Reshaping a minibinder against ZapA

The surface this binder covers is a mostly helical stretch of the cell division protein ZapA from Eubacteriales, where a strip of leucine and isoleucine side chains is bordered by polar and charged ones. The binder is a helical miniprotein of 72 residues. Every structure here is a computed model, and every verdict on binding is a prediction drawn from the modelled interface, not a measurement.

Target sequence: MKKNKISLRICGSEYIINSEDDPEYVVALGEELDLKMRALLDQNSRLSVTQAAILCALNFADDFKKADTSAENLRSQIQDYLEDAERAMTDSEITKREVERLGKELASLRAKK

Starting binder: SLRRSSGLTQPERDRLVVAETRRRVGEGMAAGLPVTDVGMSILAELEPEDKPAFFDAAIARVAEVLAERAAQ

Computed backbone of the complex, before any changes:
């Protein structure tokens, strides 16, 4: 099993993470977490590092749910557009046939007189 | 209100804090507010003895999201 050992520094402490992901990506996640936690601690110096981490975890869980909901809504919109496009193509064919039928009828009526 | 509820035991206050935290976080999520702003606002209203219940509610919410993802 191949995993990278990646060193993260978060709020002055170092952590070693084993991950199959790109090390640069994991480091960027750690930097984002560090910035968020430091901002919370600056806003309220009575928070512990652990409490700041819990707030960040809640925020990330909420962001995930929002993104997941948005992806589901977008998928539904795409499906609706595909159905509408199919209906429009069908309606166009029906209309085209009716125009052809009426054109033949008109020509027939003109020939009678 | 979270700031004032005379006559309640600590377990009763803890249940109130959990319920109110879940409600306000849910409303903030629906309104598109940063959850950390909602959480900091709730914490500002709490007495020190009420804060563990708030963080318990936060942990439970994270666990719910993780469990939902695992079930998919």
């Amino acid at each position: 099993m191949k995993k990278n050992k990646i060193s993260l520094r978060i709020c002055g402490s170092e952590y070693i993470i084993n991950s199959e992901d790109d090390p640069e990506y994991v480091v960027a996640l750690g930097e984002e977490l560090d910035l968020k936690m430091r901002a919370l601690l600056d806003q309220n110096s009575r928070l512990s590092v652990t409490q700041a981490a819990i707030l960040c975890a809640l925020n990330f869980a909420d962001d995930f749910k929002k993104a997941d909901t948005s992806a589901e809504n977008l998928r539904s919109q795409i499906q609706d557009y595909l159905e509408d496009a199919e209906r429009a193509m069908t309606d166009s064919e029906i209309t085209k046939r009716e125009v052809e039928r009426l054109g033949k009828e008109l020509a027939s009526l003109r020939a009678k007189k | 209100s979270l700031r004032r509820s005379s006559g309640l035991t600590q377990p009763e206050r803890d249940r109130l804090v959990v319920a109110e935290t879940r409600r306000r976080v849910g409303e903030g999520m629906a309104a598109g507010l940063p959850v950390t702003d909602v959480g900091m606002s709730i914490l500002a209203e709490l007495e020190p003895e009420d804060k563990p219940a708030f963080f318990d509610a936060a942990i439970a919410r994270v666990a719910e999201v993780l469990a939902e993802r695992a079930a998919q």

At the outset, the binder's second helix sets V35, T36 and M40 against the target, while its third helix lays F54, F55, I59 and V62 along target I54, L55 and L58. Each round makes one or more substitutions in the binder and compares the result with the template, the best design up to that point.

What does round 1 do with V25A+I59M, in the first and third helices?

Prediction: The modelled interaction gets much weaker, and the starting design remains the template. Binder I59 rests against target I54, while V25 has no steady contact with ZapA. The variant cannot be placed with confidence. Alanine may loosen the binder's fold, or flexible methionine may fit less well than isoleucine, but the two effects cannot be separated.

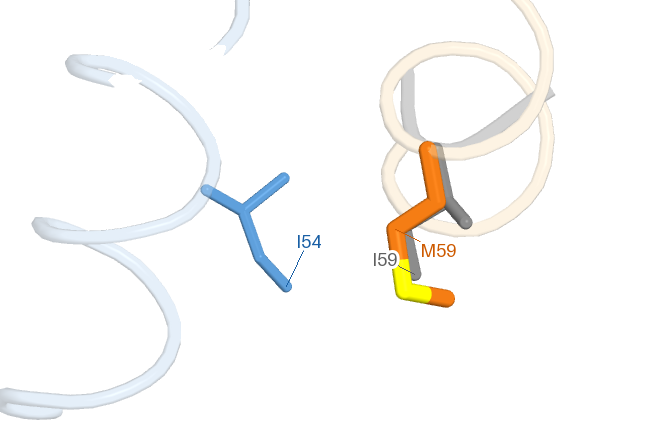
I59M beside target I54, with the old side chain in gray, the new one in orange and the target in blue. Each close-up shows one of several predicted models, with close polar atoms joined by dashes; some don't hold up in repeat predictions, and the text doesn't count them.

How does L33E, in the loop before the second helix, fare in round 2?

Prediction: It is predicted to boost binding and becomes the template. The backbone of L33 hydrogen-bonds to target K66, whereas glutamate only grazes target D62 and K66. The binder shifts, giving up contacts with target N44 and A57, among others. In return, the backbones of binder V35 and T36 hydrogen-bond to target N59, and T36 reaches target L55. The gain probably comes from this new seating more than from any direct grip by glutamate.

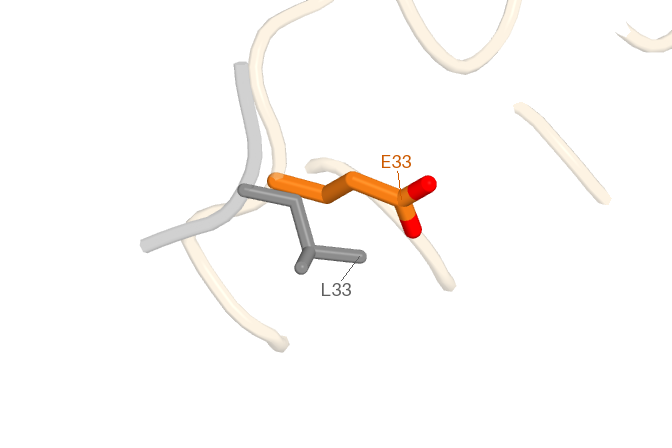
L33E, with no target residue near enough to be drawn.

What happens when round 3 changes the same position with E33Y?

Prediction: The modelled interaction weakens, so E33 stays. Tyrosine only brushes target K66. The contacts surrendered in round 2 return, while the backbone hydrogen bonds from binder V35 and T36 to target N59 disappear. Like leucine, tyrosine seems to favor the earlier seating.

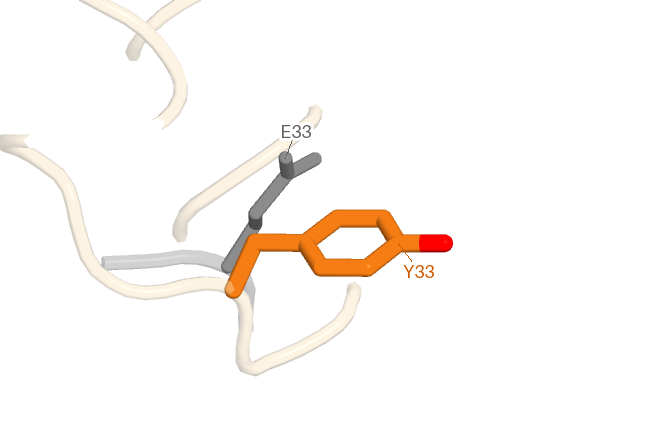
E33Y, with no target residue within drawing range.

And G32L, next door in the loop, in round 4?

Prediction: Expected binding drops sharply, and the template is unchanged. Binder G32 sits at the fringe of the interface, just touching target K66, and with leucine no reliable binding arrangement emerges. Glycine allows backbone angles that other residues resist, and this loop may need them.

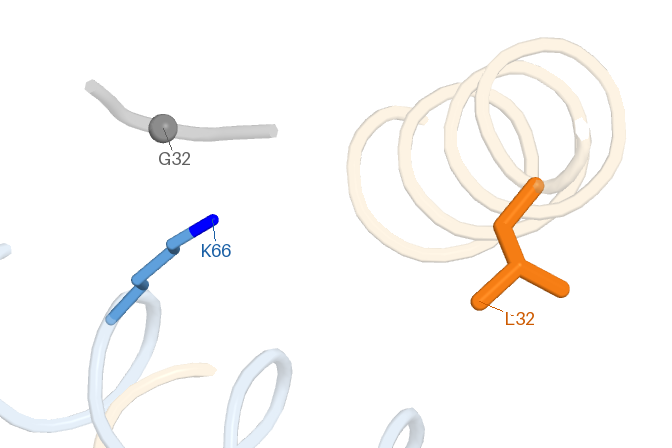
G32L near target K66, with the variant laid onto the template's pose.

What comes of A58P, in the third helix, in round 5?

Prediction: This substitution is predicted to diminish binding greatly and is set aside. Binder A58 makes only light contact with target L58, yet the proline variant has no dependable position on the target. Proline lacks the amide hydrogen that a helix needs, so it probably distorts a main binding helix.

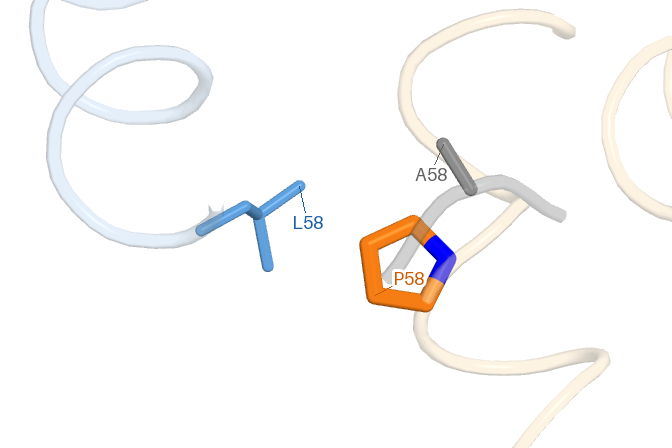
A58P near target L58, with the variant superposed on the template's pose.

Round 6 tries P34L, just ahead of the second helix. What follows?

Prediction: The modelled interaction gets weaker, and P34 is retained. Proline skims target N59, and leucine skims both N59 and target D63. These faint contacts do not explain the loss, though proline's rigidity may help hold the loop in shape.

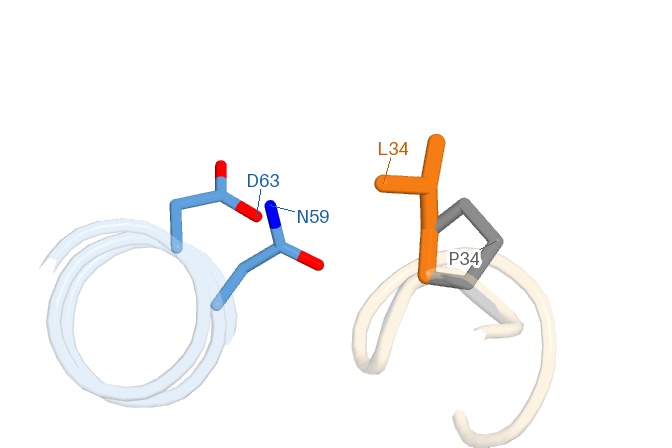
P34L beside target N59 and D63.

What is the effect of A58G in round 7?

Prediction: Computed binding falls steeply, so the template keeps alanine. Glycine loses the light touch on target L58, and binder V35 also parts from that leucine, although binder L66 gains contact with target D62. Glycine and proline are both poor helix formers, which suggests that alanine matters here largely by keeping the helix firm.

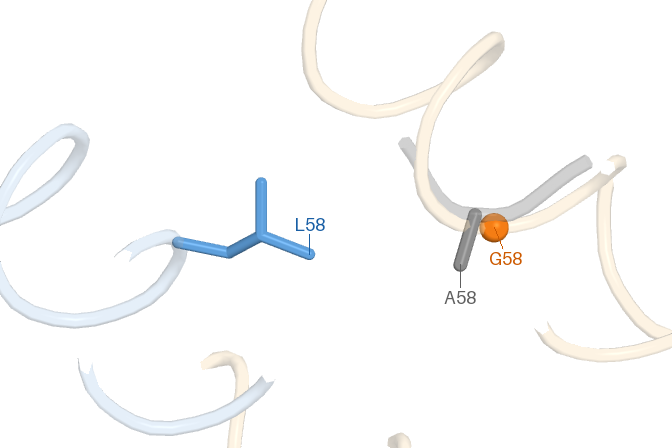
A58G beside target L58.

How does the third helix take I59R in round 8?

Prediction: Binding is predicted to diminish, and I59 stays. In the template, isoleucine lies against target I54 and L58, but arginine holds only I54. The binder moves, losing the backbone hydrogen bonds to target N59 and the contact between binder T36 and target L55. A long, charged side chain seems a poor match for this nonpolar patch.

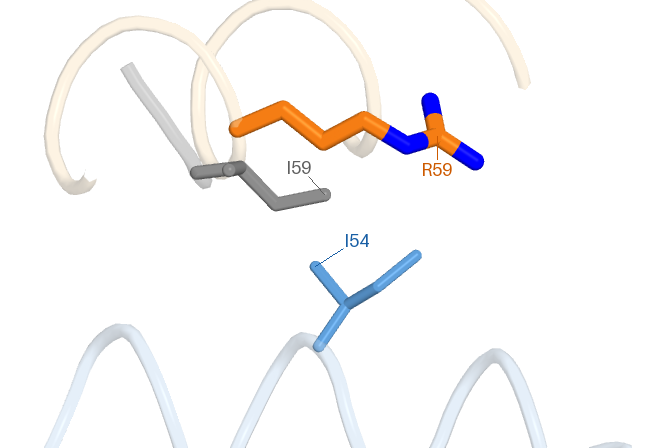
I59R beside target I54, with the old binder laid onto the new pose.

What about M40Y, in the second helix, in round 9?

Prediction: The modelled interaction becomes far weaker, and the substitution is dropped. Binder M40 nestles among target L40, Q43 and L47, whereas the tyrosine variant gives no trustworthy complex. Methionine can bend to fit an irregular hollow, where a broad, rigid ring probably cannot.

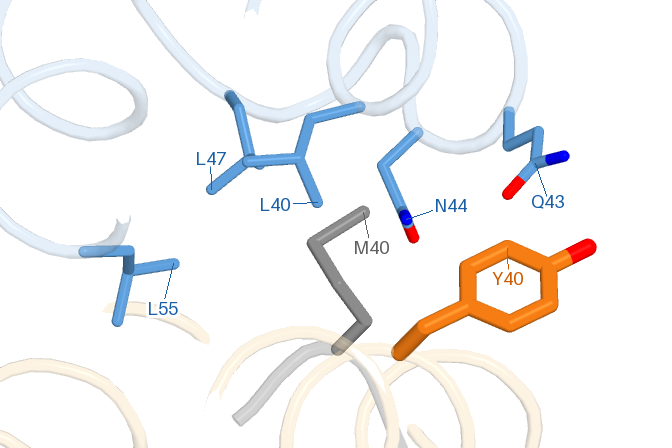
M40Y with target L40, Q43, N44, L47 and L55.

Where does V35E leave the design in round 10?

Prediction: Much weaker in modelled binding, so the template stands. Binder V35 presses against target L58, N59 and D62, and its backbone hydrogen-bonds to N59. With glutamate, the binder's placement becomes uncertain. Putting a negative charge between a leucine and an aspartate is likely to be costly.

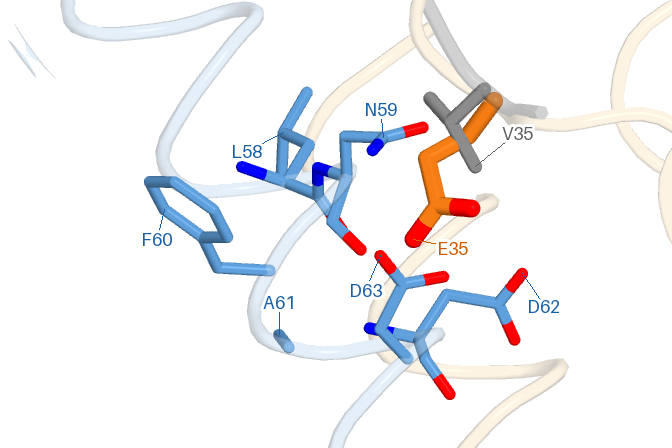
V35E with target L58, N59, F60, A61, D62 and D63, the variant laid onto the template's pose.

What does F55Y, in the third helix, bring in round 11?

Prediction: It is predicted to diminish binding severely and is not carried forward. Binder F55 sits against target Q51, I54 and L55, and the tyrosine version finds no convincing fit. The only addition is a hydroxyl group, which may lack room or a hydrogen-bond partner in this largely nonpolar spot.

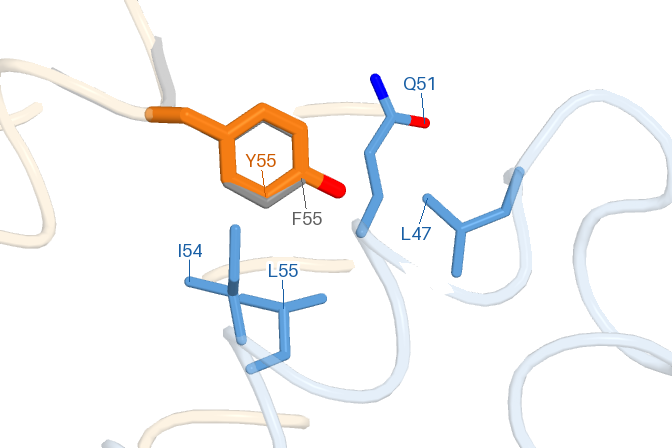
F55Y among target L47, Q51, I54 and L55.

How does round 12 turn out with T36S, in the second helix?

Prediction: The modelled interaction weakens, and threonine remains. Binder T36 touches target L40, L55 and N59. Serine keeps the backbone hydrogen bond to N59 and adds one from its side chain, but loses both leucines. Threonine's methyl group appears to be worth more than the added polar bond.

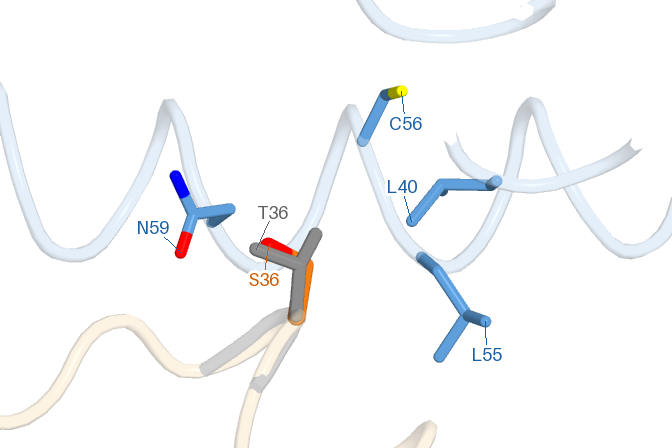
T36S with target L40, L55, C56 and N59.

Round 13 returns to the loop with G32H. What is the result?

Prediction: Expected binding declines, leaving the template as it is. Histidine, like glycine, only grazes target K66, but the binder changes position. Binder M29 and the E33 backbone now engage K66, while the backbone hydrogen bonds to target N59 are lost. That exchange seems unfavorable.

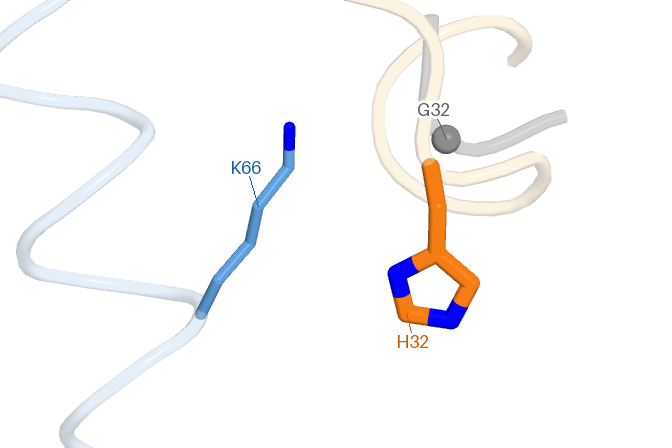
G32H near target K66.

And G32E in round 14?

Prediction: This is predicted to diminish binding, so G32 is kept. Glutamate could in principle pair with target K66, but it makes only the same glancing contact as glycine. Since nonpolar, aromatic and acidic replacements all lose ground, the likeliest explanation is a backbone shape that suits glycine.

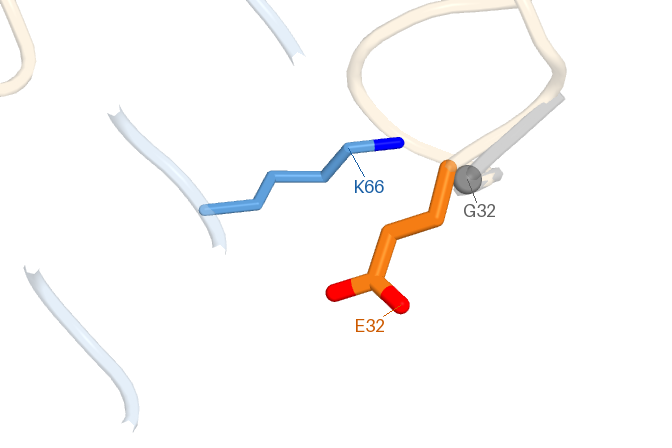
G32E near target K66.

What does round 15 yield with V38I+L66I, in the second and third helices?

Prediction: The modelled interaction gets stronger, and both substitutions enter the template. Binder position 38 has no steady target contact with either residue. Binder L66 lies against target A61 and K65, and isoleucine adds target D62. Elsewhere, binder M40 reaches target L55 and binder R69 meets target K66. A closer fit at 66, altered internal packing at 38, or both could be responsible, as neither is tested alone.

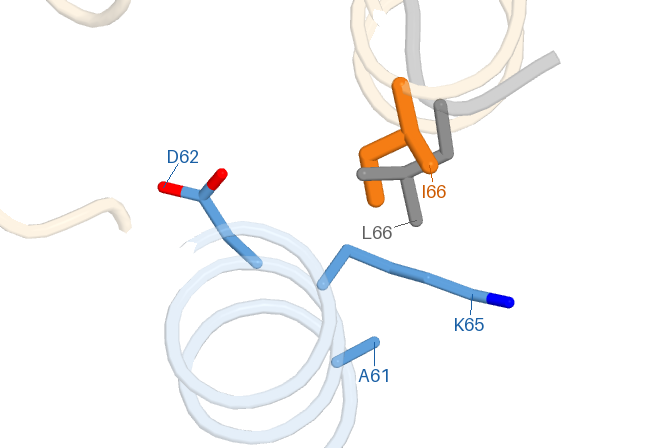
L66I with target A61, D62 and K65.

What does S5P, near the binder's N-terminus, do in round 16?

Prediction: Modelled binding is essentially unchanged, and the template keeps serine. Neither residue makes lasting contact with the target. Proline is presumably tolerated because this loop lies outside the binding helices.

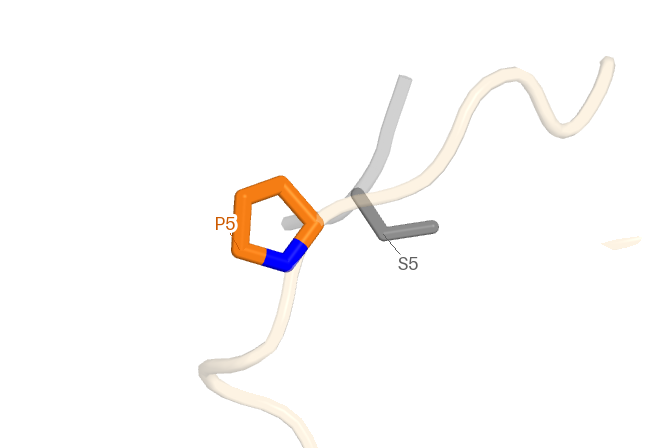
S5P, with no target residue close enough to appear.

How does R69H, late in the third helix, play out in round 17?

Prediction: The modelled interaction gets far weaker, so R69 stays. Arginine forms a salt bridge with target D62 and lies against target K66, despite their like charges. Histidine instead rests on target F64, and the binder shifts, losing its backbone hydrogen bonds to target N59. Shorter and mostly uncharged, histidine probably cannot replace the salt bridge that helps hold this seating.

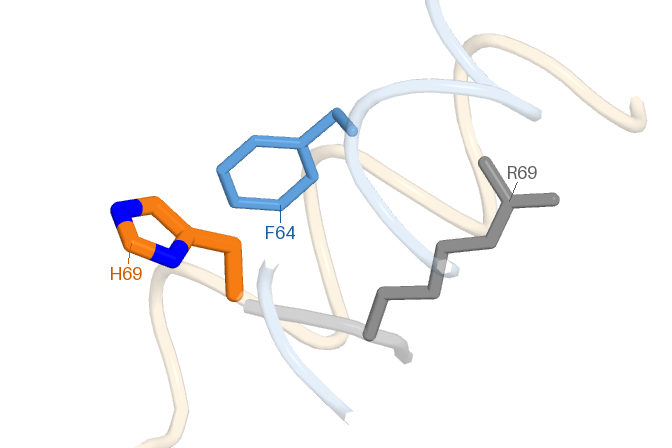
R69H near target F64, with the old binder superposed on the new pose.

What happens with K51F, early in the third helix, in round 18?

Prediction: It is predicted to boost binding and becomes the template. Binder K51 hydrogen-bonds to target Q51 and to the backbone of target R46. Phenylalanine trades these bonds for packing against target R46 and L47. The backbones of binder L43 and L46 gain hydrogen bonds to R46, and the T36 side chain gains one to target N59, although binder F54 and F55 lose touch with target L55. The ring seems to suit the nonpolar surface offered by the leucine and the arginine's stem.

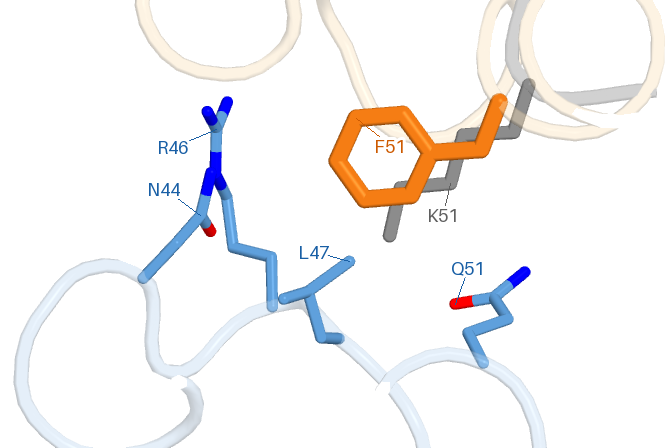
K51F with target N44, R46, L47 and Q51.

The best design overall carries L33E+V38I+K51F+L66I. It is predicted to bind far more strongly than the starting design, and its interface is modelled with confidence.

Final binder: SLRRSSGLTQPERDRLVVAETRRRVGEGMAAGEPVTDIGMSILAELEPEDFPAFFDAAIARVAEVIAERAAQ

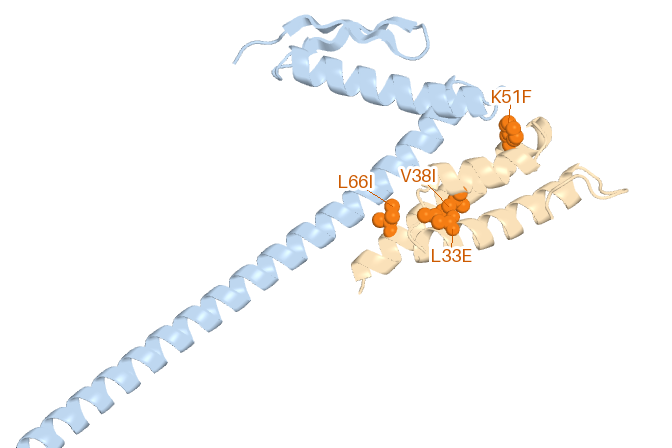
The final complex, with the target in pale blue, the binder in pale orange and the side chains that differ from the start as orange spheres.

So what does this target want from a binder?

The predictions favor nonpolar side chains of the right shape along the central strip. Binder V35 and V62 cover target L58, I59 spans target I54 and L58, flexible M40 fits among target L40, Q43, L47 and L55, and F55 meets target L47, Q51 and I54. Binder T36 serves both kinds of chemistry, touching leucines while joining the V35 backbone in hydrogen bonding to target N59.

At one end, the models favor an aromatic ring at binder position 51 against target R46 and L47, with binder E47 forming a salt bridge to R46. At the other, they favor arginine at 69 paired with target D62, and isoleucine at 66, though that is tested only alongside I38. Glycine at 32, glutamate at 33, proline at 34 and alanine at 58 appear to support the shape that presents these contacts.

The predictions argue against charges at binder positions 35 and 59, tyrosine at 40 or 55, trimming T36 to serine, histidine at 69, and helix breakers at 58. They also disfavor changes that move the binder's backbone away from target N59, even when other contacts appear in exchange.